The target was the DUF3499 domain-containing protein from Pseudoclavibacter.

Target sequence: MSHRPCSRVACTRKAEYTLTFDYEDKLAVIGPLAIAAEPHSYDLCARHAERSTPPQGWSMMRPVVLGS

Starting binder sequence: MSKKEAKELYEELLKEIEKASPSIRESMRRFAKSFLEVAQKKELSESAVKLFFRVLKMYVKSKSDSKRIKNFIRRMERKFFN

This is the structural model for those sequences.
């Protein structure tokens, strides 16, 4: 509809974060939901953003402290 | 960007974060710290640092915070990428 859904398969929750990949540096960045389109980016709900881990051999920048 | 340059950027960014609205300070500090941790393990390309800056701008909500962060970013790009 008009809001952006989580990009994970079968997830219908509202996206709250954007995950962006930089392949040159093997870097994944999670930040607030992007206003403008970002290349190589995926929108995630809070649950999937908190559970995200970078691909093996990649680094990740994120503001979120993992909940227990 | 060198590890030394990344640390310098981080330290300057923390000064700017302390001027930001209280509601966003902690998440901005965490994001900045994660940048430094990554940048101390490997030298980041200009594109990675520019990606960091684009995301950093997304944390600020008010016009004054946005202006301050944009000016900070402009100064850092001029310093490290010119």
């Amino acid at each position: 509809m008009s809001h952006r859904p989580c990009s994970r398969v079968a997830c219908t929750r509202k996206a709250e974060y954007t995950l962006t990949f930089d392949y040159e540096d093997k870097l994944a960045v999670i930040g607030p939901l992007a206003i403008a389109a970002e290349p190589h980016s995926y929108d995630l709900c809070a649950r999937h953003a908190e559970r995200s881990t970078p691909p093996q051999g990649w680094s990740m920048m994120r503001p979120v402290v993992l909940g227990s | 960007m060198s590890k030394k340059e990344a640390k310098e950027l981080y330290e300057e960014l923390l000064k700017e974060i302390e001027k930001a609205s209280p509601s966003i300070r902690e998440s901005m500090r965490r994001f900045a710290k994660s940048f430094l941790e990554v940048a101390q393990k490997k030298e980041l390309s200009e594109s990675a640092v520019k990606l960091f800056f684009r995301v950093l701008k997304m944390y600020v909500k008010s016009k004054s915070d946005s202006k301050r962060i944009k000016n900070f970013i402009r100064r850092m790009e001029r310093k490290f990428f010119n």

Every structure and binding effect described here was predicted by computation, not measured.

Design 1 introduced A48Y into the starting binder, and predicted binding was far weaker. In helix 3, A48 had rested against target D25 and hydrogen-bonded to target D22 through its backbone. The tyrosine variant could not be placed reliably on the target, so its contacts were unknown, but the ring was probably too large for this close approach.

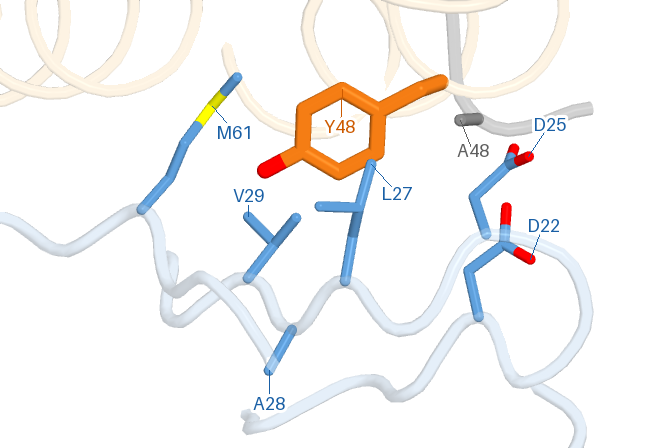
A48Y, with the old side chain in gray, the new one in orange and target residues, including D22, D25 and L27, in blue. These views use one predicted model apiece and draw its polar contacts as dashes; the text counts only contacts that most of the models share.

Design 2 combined R30K, K42G and S45E, leaving predicted affinity about the same. K30 kept the contact with target P63, but the hydrogen bonds from binder positions 42 and 45 to target D25 disappeared, as did the one from A48 to target D22. Binder S47 switched from target D22 and E24 to D25, and L51 gained contact with target D22, which may have compensated. The starting binder remained the parent sequence.

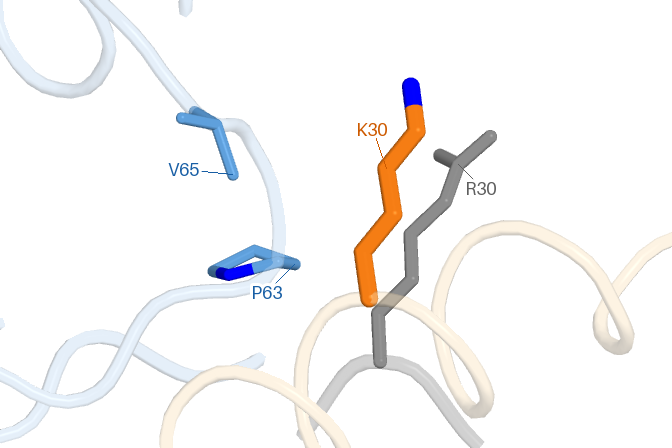
R30K beside target P63 and V65.

With S27K, in design 3, computed binding was essentially unchanged. This helix 2 serine had only grazed target P63, and the lysine made similarly faint contact with target Y17 and P63, suggesting a peripheral position. Binder S47 and A48 lost their hydrogen bonds to target D22 at no apparent cost. The mutation was not kept.

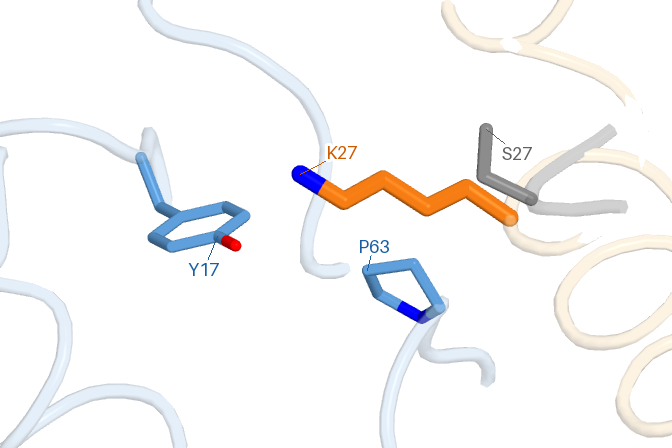
S27K with target Y17 and P63.

Design 4 carried F35N, S45L and L51I, and predicted affinity decreased sharply. In the parent sequence, F35 had packed against target M61, S45 had hydrogen-bonded to target D25, and L51 had covered target T20 and V29. No dependable model of the new complex emerged. Lost hydrophobic packing or lost hydrogen bonding could have contributed, but no single mutation could be blamed, and all were dropped.

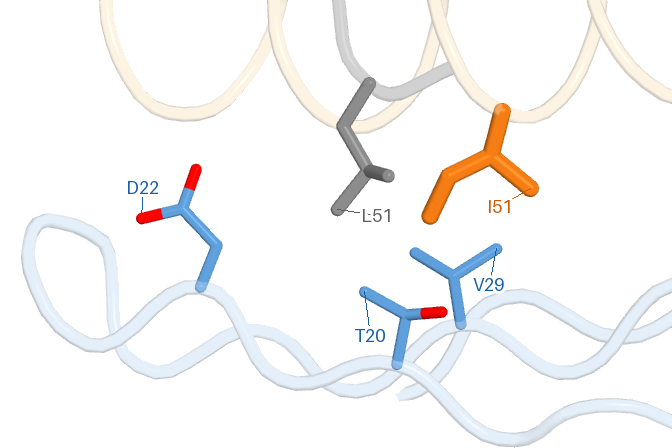
L51I laid onto the pose of the parent sequence, with target T20, D22 and V29.

S34M, in design 5, was computed to be unfavorable. From helix 2, the serine had packed against target M61 and hydrogen-bonded to the backbone of target R62. Methionine lay against R62 but kept neither original interaction. It has no hydroxyl to offer an exposed backbone, which probably accounted for the decline. S34 was retained.

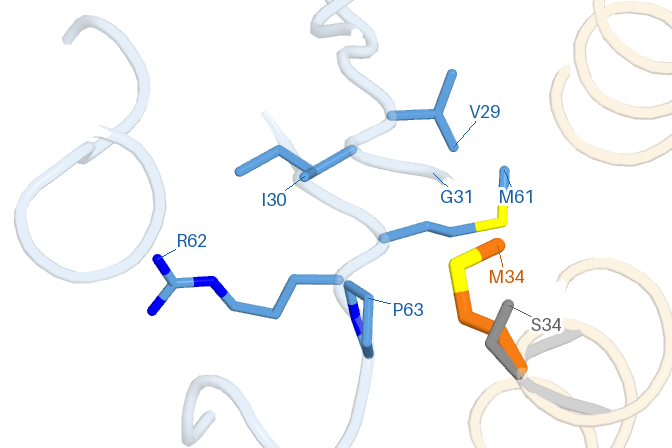
S34M near target M61, R62 and P63, with the old binder laid onto the new pose.

Design 6 made the mutation F35M, and predicted binding held about level. Methionine packed against target M61 as phenylalanine had, suggesting that a flexible hydrophobic side chain could stand in for the ring. Binder L44 also reached target M61, while the hydrogen bonds around target D22, E24 and D25 shifted and thinned. The parent sequence stayed as it was.

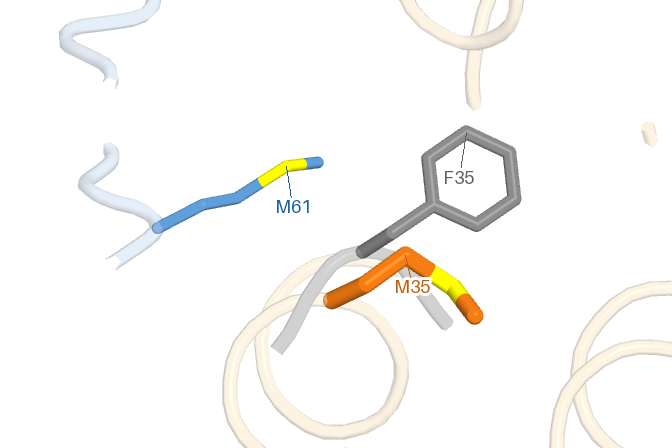
F35M next to target M61.

Predicted affinity hardly moved with F31Y in design 7. The binder's phenylalanine had spanned target V29, M61, R62 and P63, whereas tyrosine kept only V29 and M61. Binder S47 also lost its hydrogen bond to target E24. An aromatic ring on those hydrophobic strand residues may have been enough, but the mutation was not adopted.

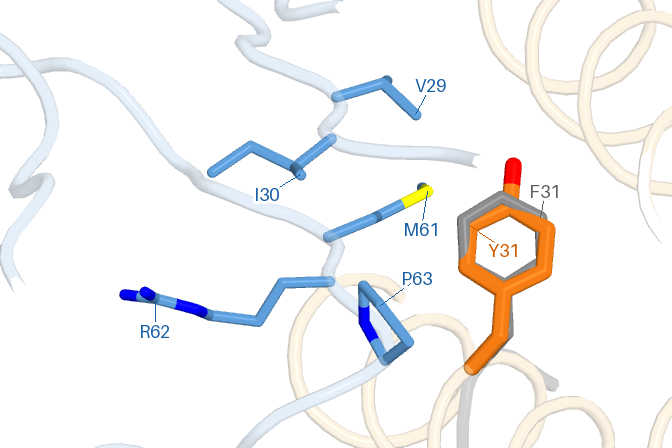
F31Y among target V29, I30, M61, R62 and P63.

In design 8, S45W sent computed binding far down. This loop serine had hydrogen-bonded to target D25 through both its side chain and its backbone. The variant's position on the target was too uncertain to assign contacts. Since glutamate had been tolerated here in design 2, the bulk of tryptophan seemed a likelier cause than the missing hydroxyl alone. S45 stayed.

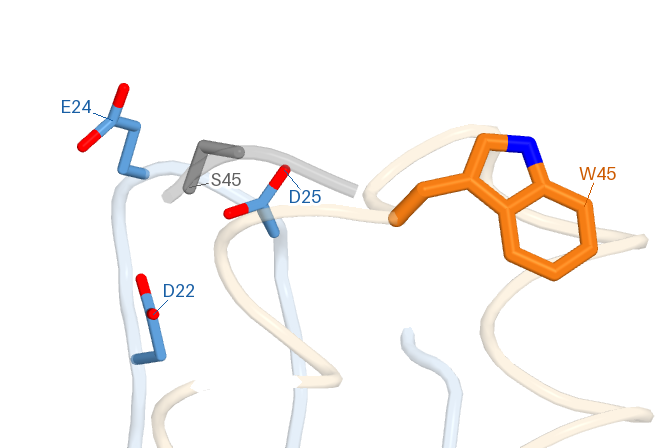
S45W superimposed on the pose of the parent sequence, with target D22, E24 and D25.

Design 9 brought together S34D, K42N and E43H, and predicted binding was weaker. D34 still met target M61 but lacked the hydrogen bond to the backbone of target R62, a residue that binder F31 also stopped touching. N42 lost the hydrogen bond to target D25, and H43, like the glutamate before it, only brushed that aspartate. The loss at position 34 echoed S34M, although its share could not be separated. The set was discarded.

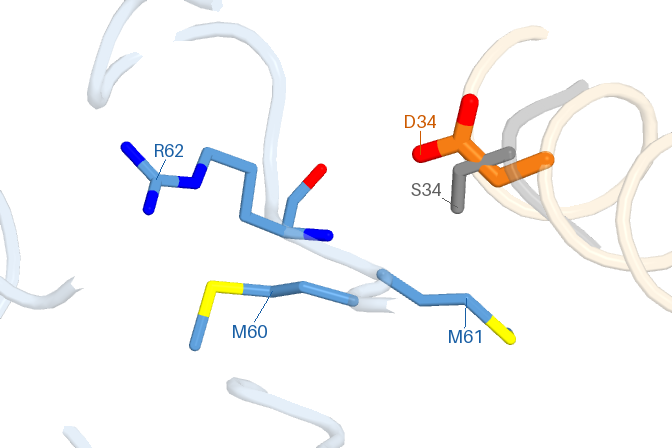
S34D alongside target M60, M61 and R62.

Design 10 introduced A48G, and predicted affinity increased. Glycine kept the backbone hydrogen bond to target D22 and replaced alanine's packing on target D25 with another backbone hydrogen bond. In the binder's neighboring loop, K42 gained a hydrogen bond to target S59, L44 settled against target D25, and S45 took over from S47 as the partner of target E24. Removing the methyl group probably let this region sit closer, consistent with the poor result for tyrosine. This design became the parent sequence.

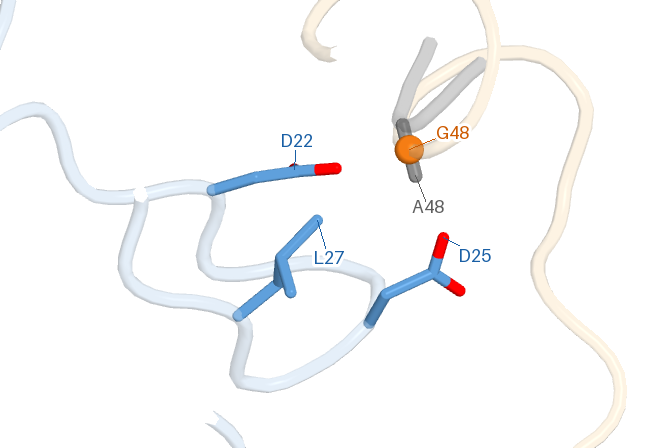
A48G with target D22, D25 and L27.

L44H, added to that sequence in design 11, was computed to be highly unfavorable. Leucine had packed against target D25, while histidine only skimmed target D25 and M61. Binder V38 exchanged its contact with target M61 for one with target L27, and S45 lost its hydrogen bond to target E24. The more polar ring may have unsettled the loop, and L44 was kept.

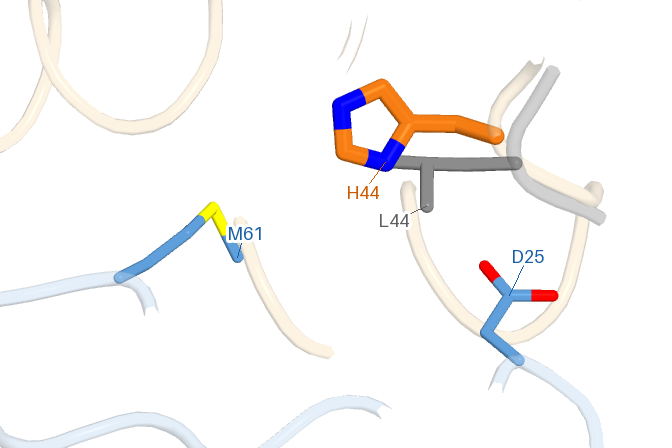
L44H near target D25 and M61.

Design 12 carried L51F, and computed binding went down steeply. Phenylalanine touched the same target residues as leucine: T20, D22 and V29. Nearby, however, binder S45 lost its contacts with target E24, and S47 lost its hydrogen bond to target D22. The larger, rigid ring may have nudged the start of helix 3 away from these partners. The mutation was dropped.

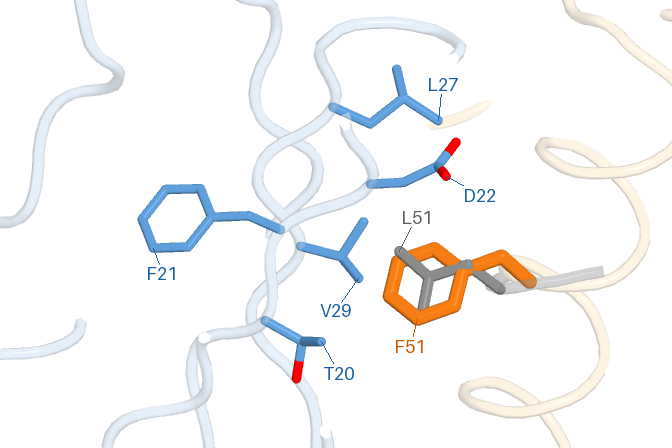
L51F with target T20, F21, D22, L27 and V29.

E37D, in design 13, was computed to be roughly neutral. Neither glutamate nor aspartate at this helix 2 position made a lasting contact with the target, so shortening the side chain while keeping its charge presumably mattered little. The parent sequence was unchanged.

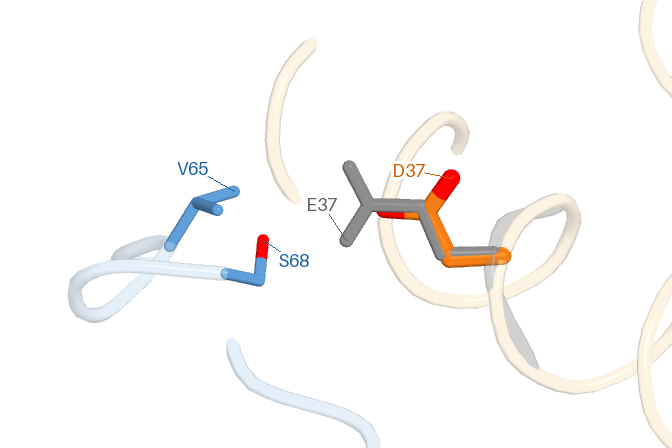
E37D shown with target V65 and S68.

With M58R in design 14, predicted binding was stronger. Methionine had packed against target P32 and A34. Arginine preserved that packing and added a hydrogen bond to the P32 backbone and a salt bridge with target E38. Its long aliphatic stem and charged tip appeared to suit a hydrophobic patch bordered by an acid. M58R joined A48G in the parent sequence.

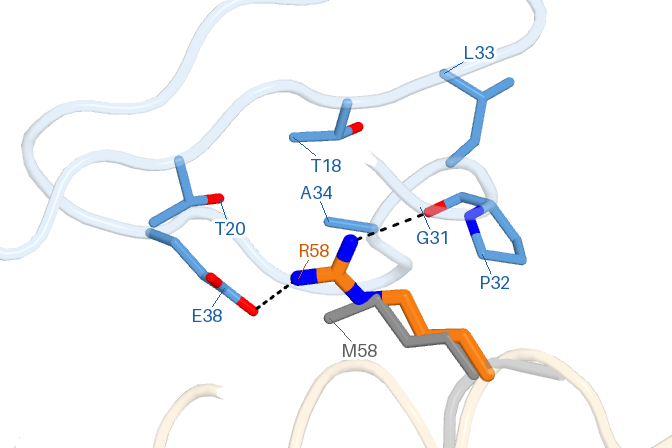
M58R with target residues including P32, A34 and E38.

Design 15 combined R30S, K42Q and Y59F, and computed binding went up. In the parent sequence, R30 had made only glancing contact with target R62 and P63, whereas S30 packed against target P63 and V64 and hydrogen-bonded to the V64 backbone. Q42 maintained lysine's hydrogen bonds to target S59 and the D25 backbone, and F59 maintained tyrosine's packing on target P32 and P63. Contacts changed most at position 30, but no design isolated that mutation. All three were carried forward.

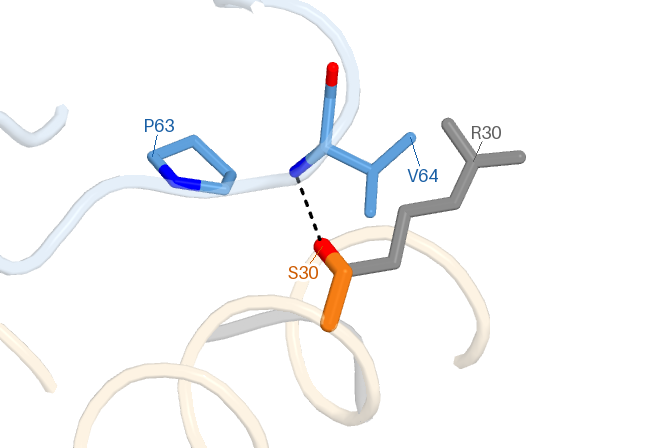
R30S beside target P63 and V64.

Design 16 added L51F, K61E and K63E, and predicted affinity decreased greatly. F51 reached target D22 and L27 as well as T20 and V29, but binder S47 again lost its hydrogen bond to target D22, and S30 lost its own to target V64. Binder positions 61 and 63 had no persistent target contact before or after. L51F alone had been costly in design 12, making it the likeliest cause, although added negative charge could also have hurt near an acidic surface. None was kept.

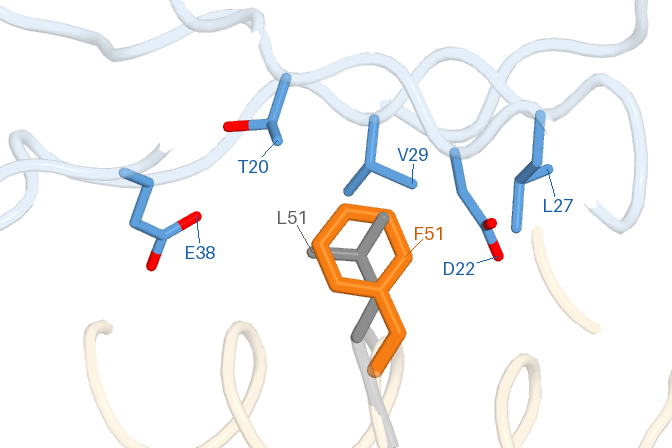
L51F amid target T20, D22, L27, V29 and E38.

V55A, in design 17, left predicted binding much the same. Valine had packed against target V29, while alanine came only lightly into contact with target V29 and P32. Binder R54 gained packing against target E38, perhaps offsetting the loss. V55 was retained.

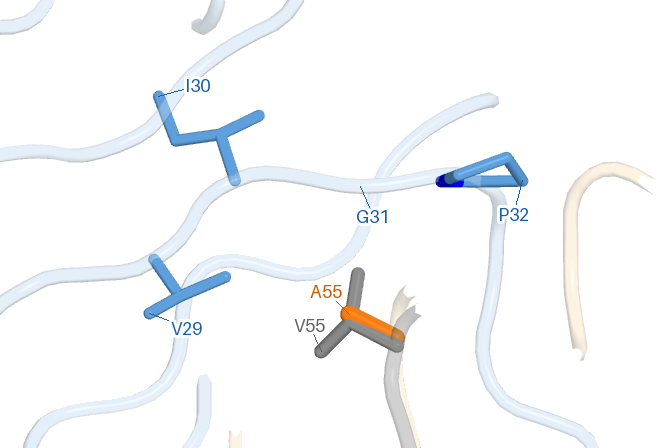
V55A with target V29, I30, G31 and P32.

The best overall was design 15, which carried R30S, K42Q, A48G, M58R and Y59F. Its predicted binding was far stronger than that of the starting binder, and its interface was modelled with confidence.

Final binder sequence: MSKKEAKELYEELLKEIEKASPSIRESMRSFAKSFLEVAQKQELSESGVKLFFRVLKRFVKSKSDSKRIKNFIRRMERKFFN

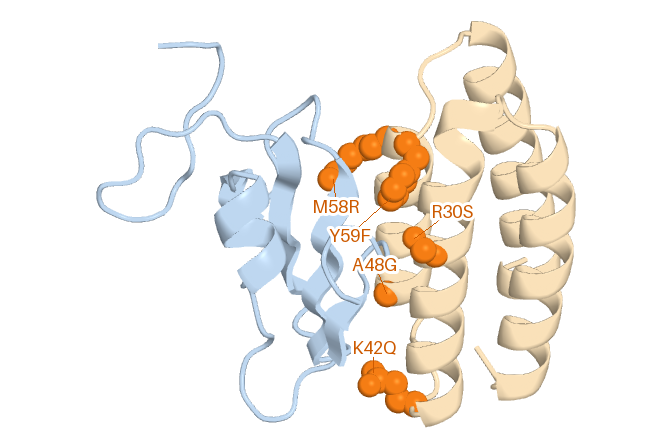
The whole final complex, with the target in pale blue, the binder in pale orange and the side chains that differ from the start as orange spheres.

The predictions favored a binder that covered target V29, M61, P32 and P63 with hydrophobic side chains, supplied by F31, F35 and V38 in helix 2 and L51, F52, V55 and F59 in helix 3. Tyrosine at 31, methionine at 35 and alanine at 55 were each tolerated, but position 51 strongly preferred leucine to phenylalanine. Against target D22, E24 and D25, the favored arrangement was glycine at binder position 48, leucine at 44, and hydrogen-bonding residues at 42, 45 and 47, although some of those bonds could be traded.

Around this core, the predictions favored side chains that reached the target's backbone: serine at 34 for R62, arginine at 58 for P32 and, less certainly, serine at 30 for V64. Positive charge appeared to suit target E38, though in the final model only binder R54 held that salt bridge. The changes to avoid were large aromatic residues at binder positions 45, 48 and 51, histidine at 44, and methionine or possibly aspartate at 34.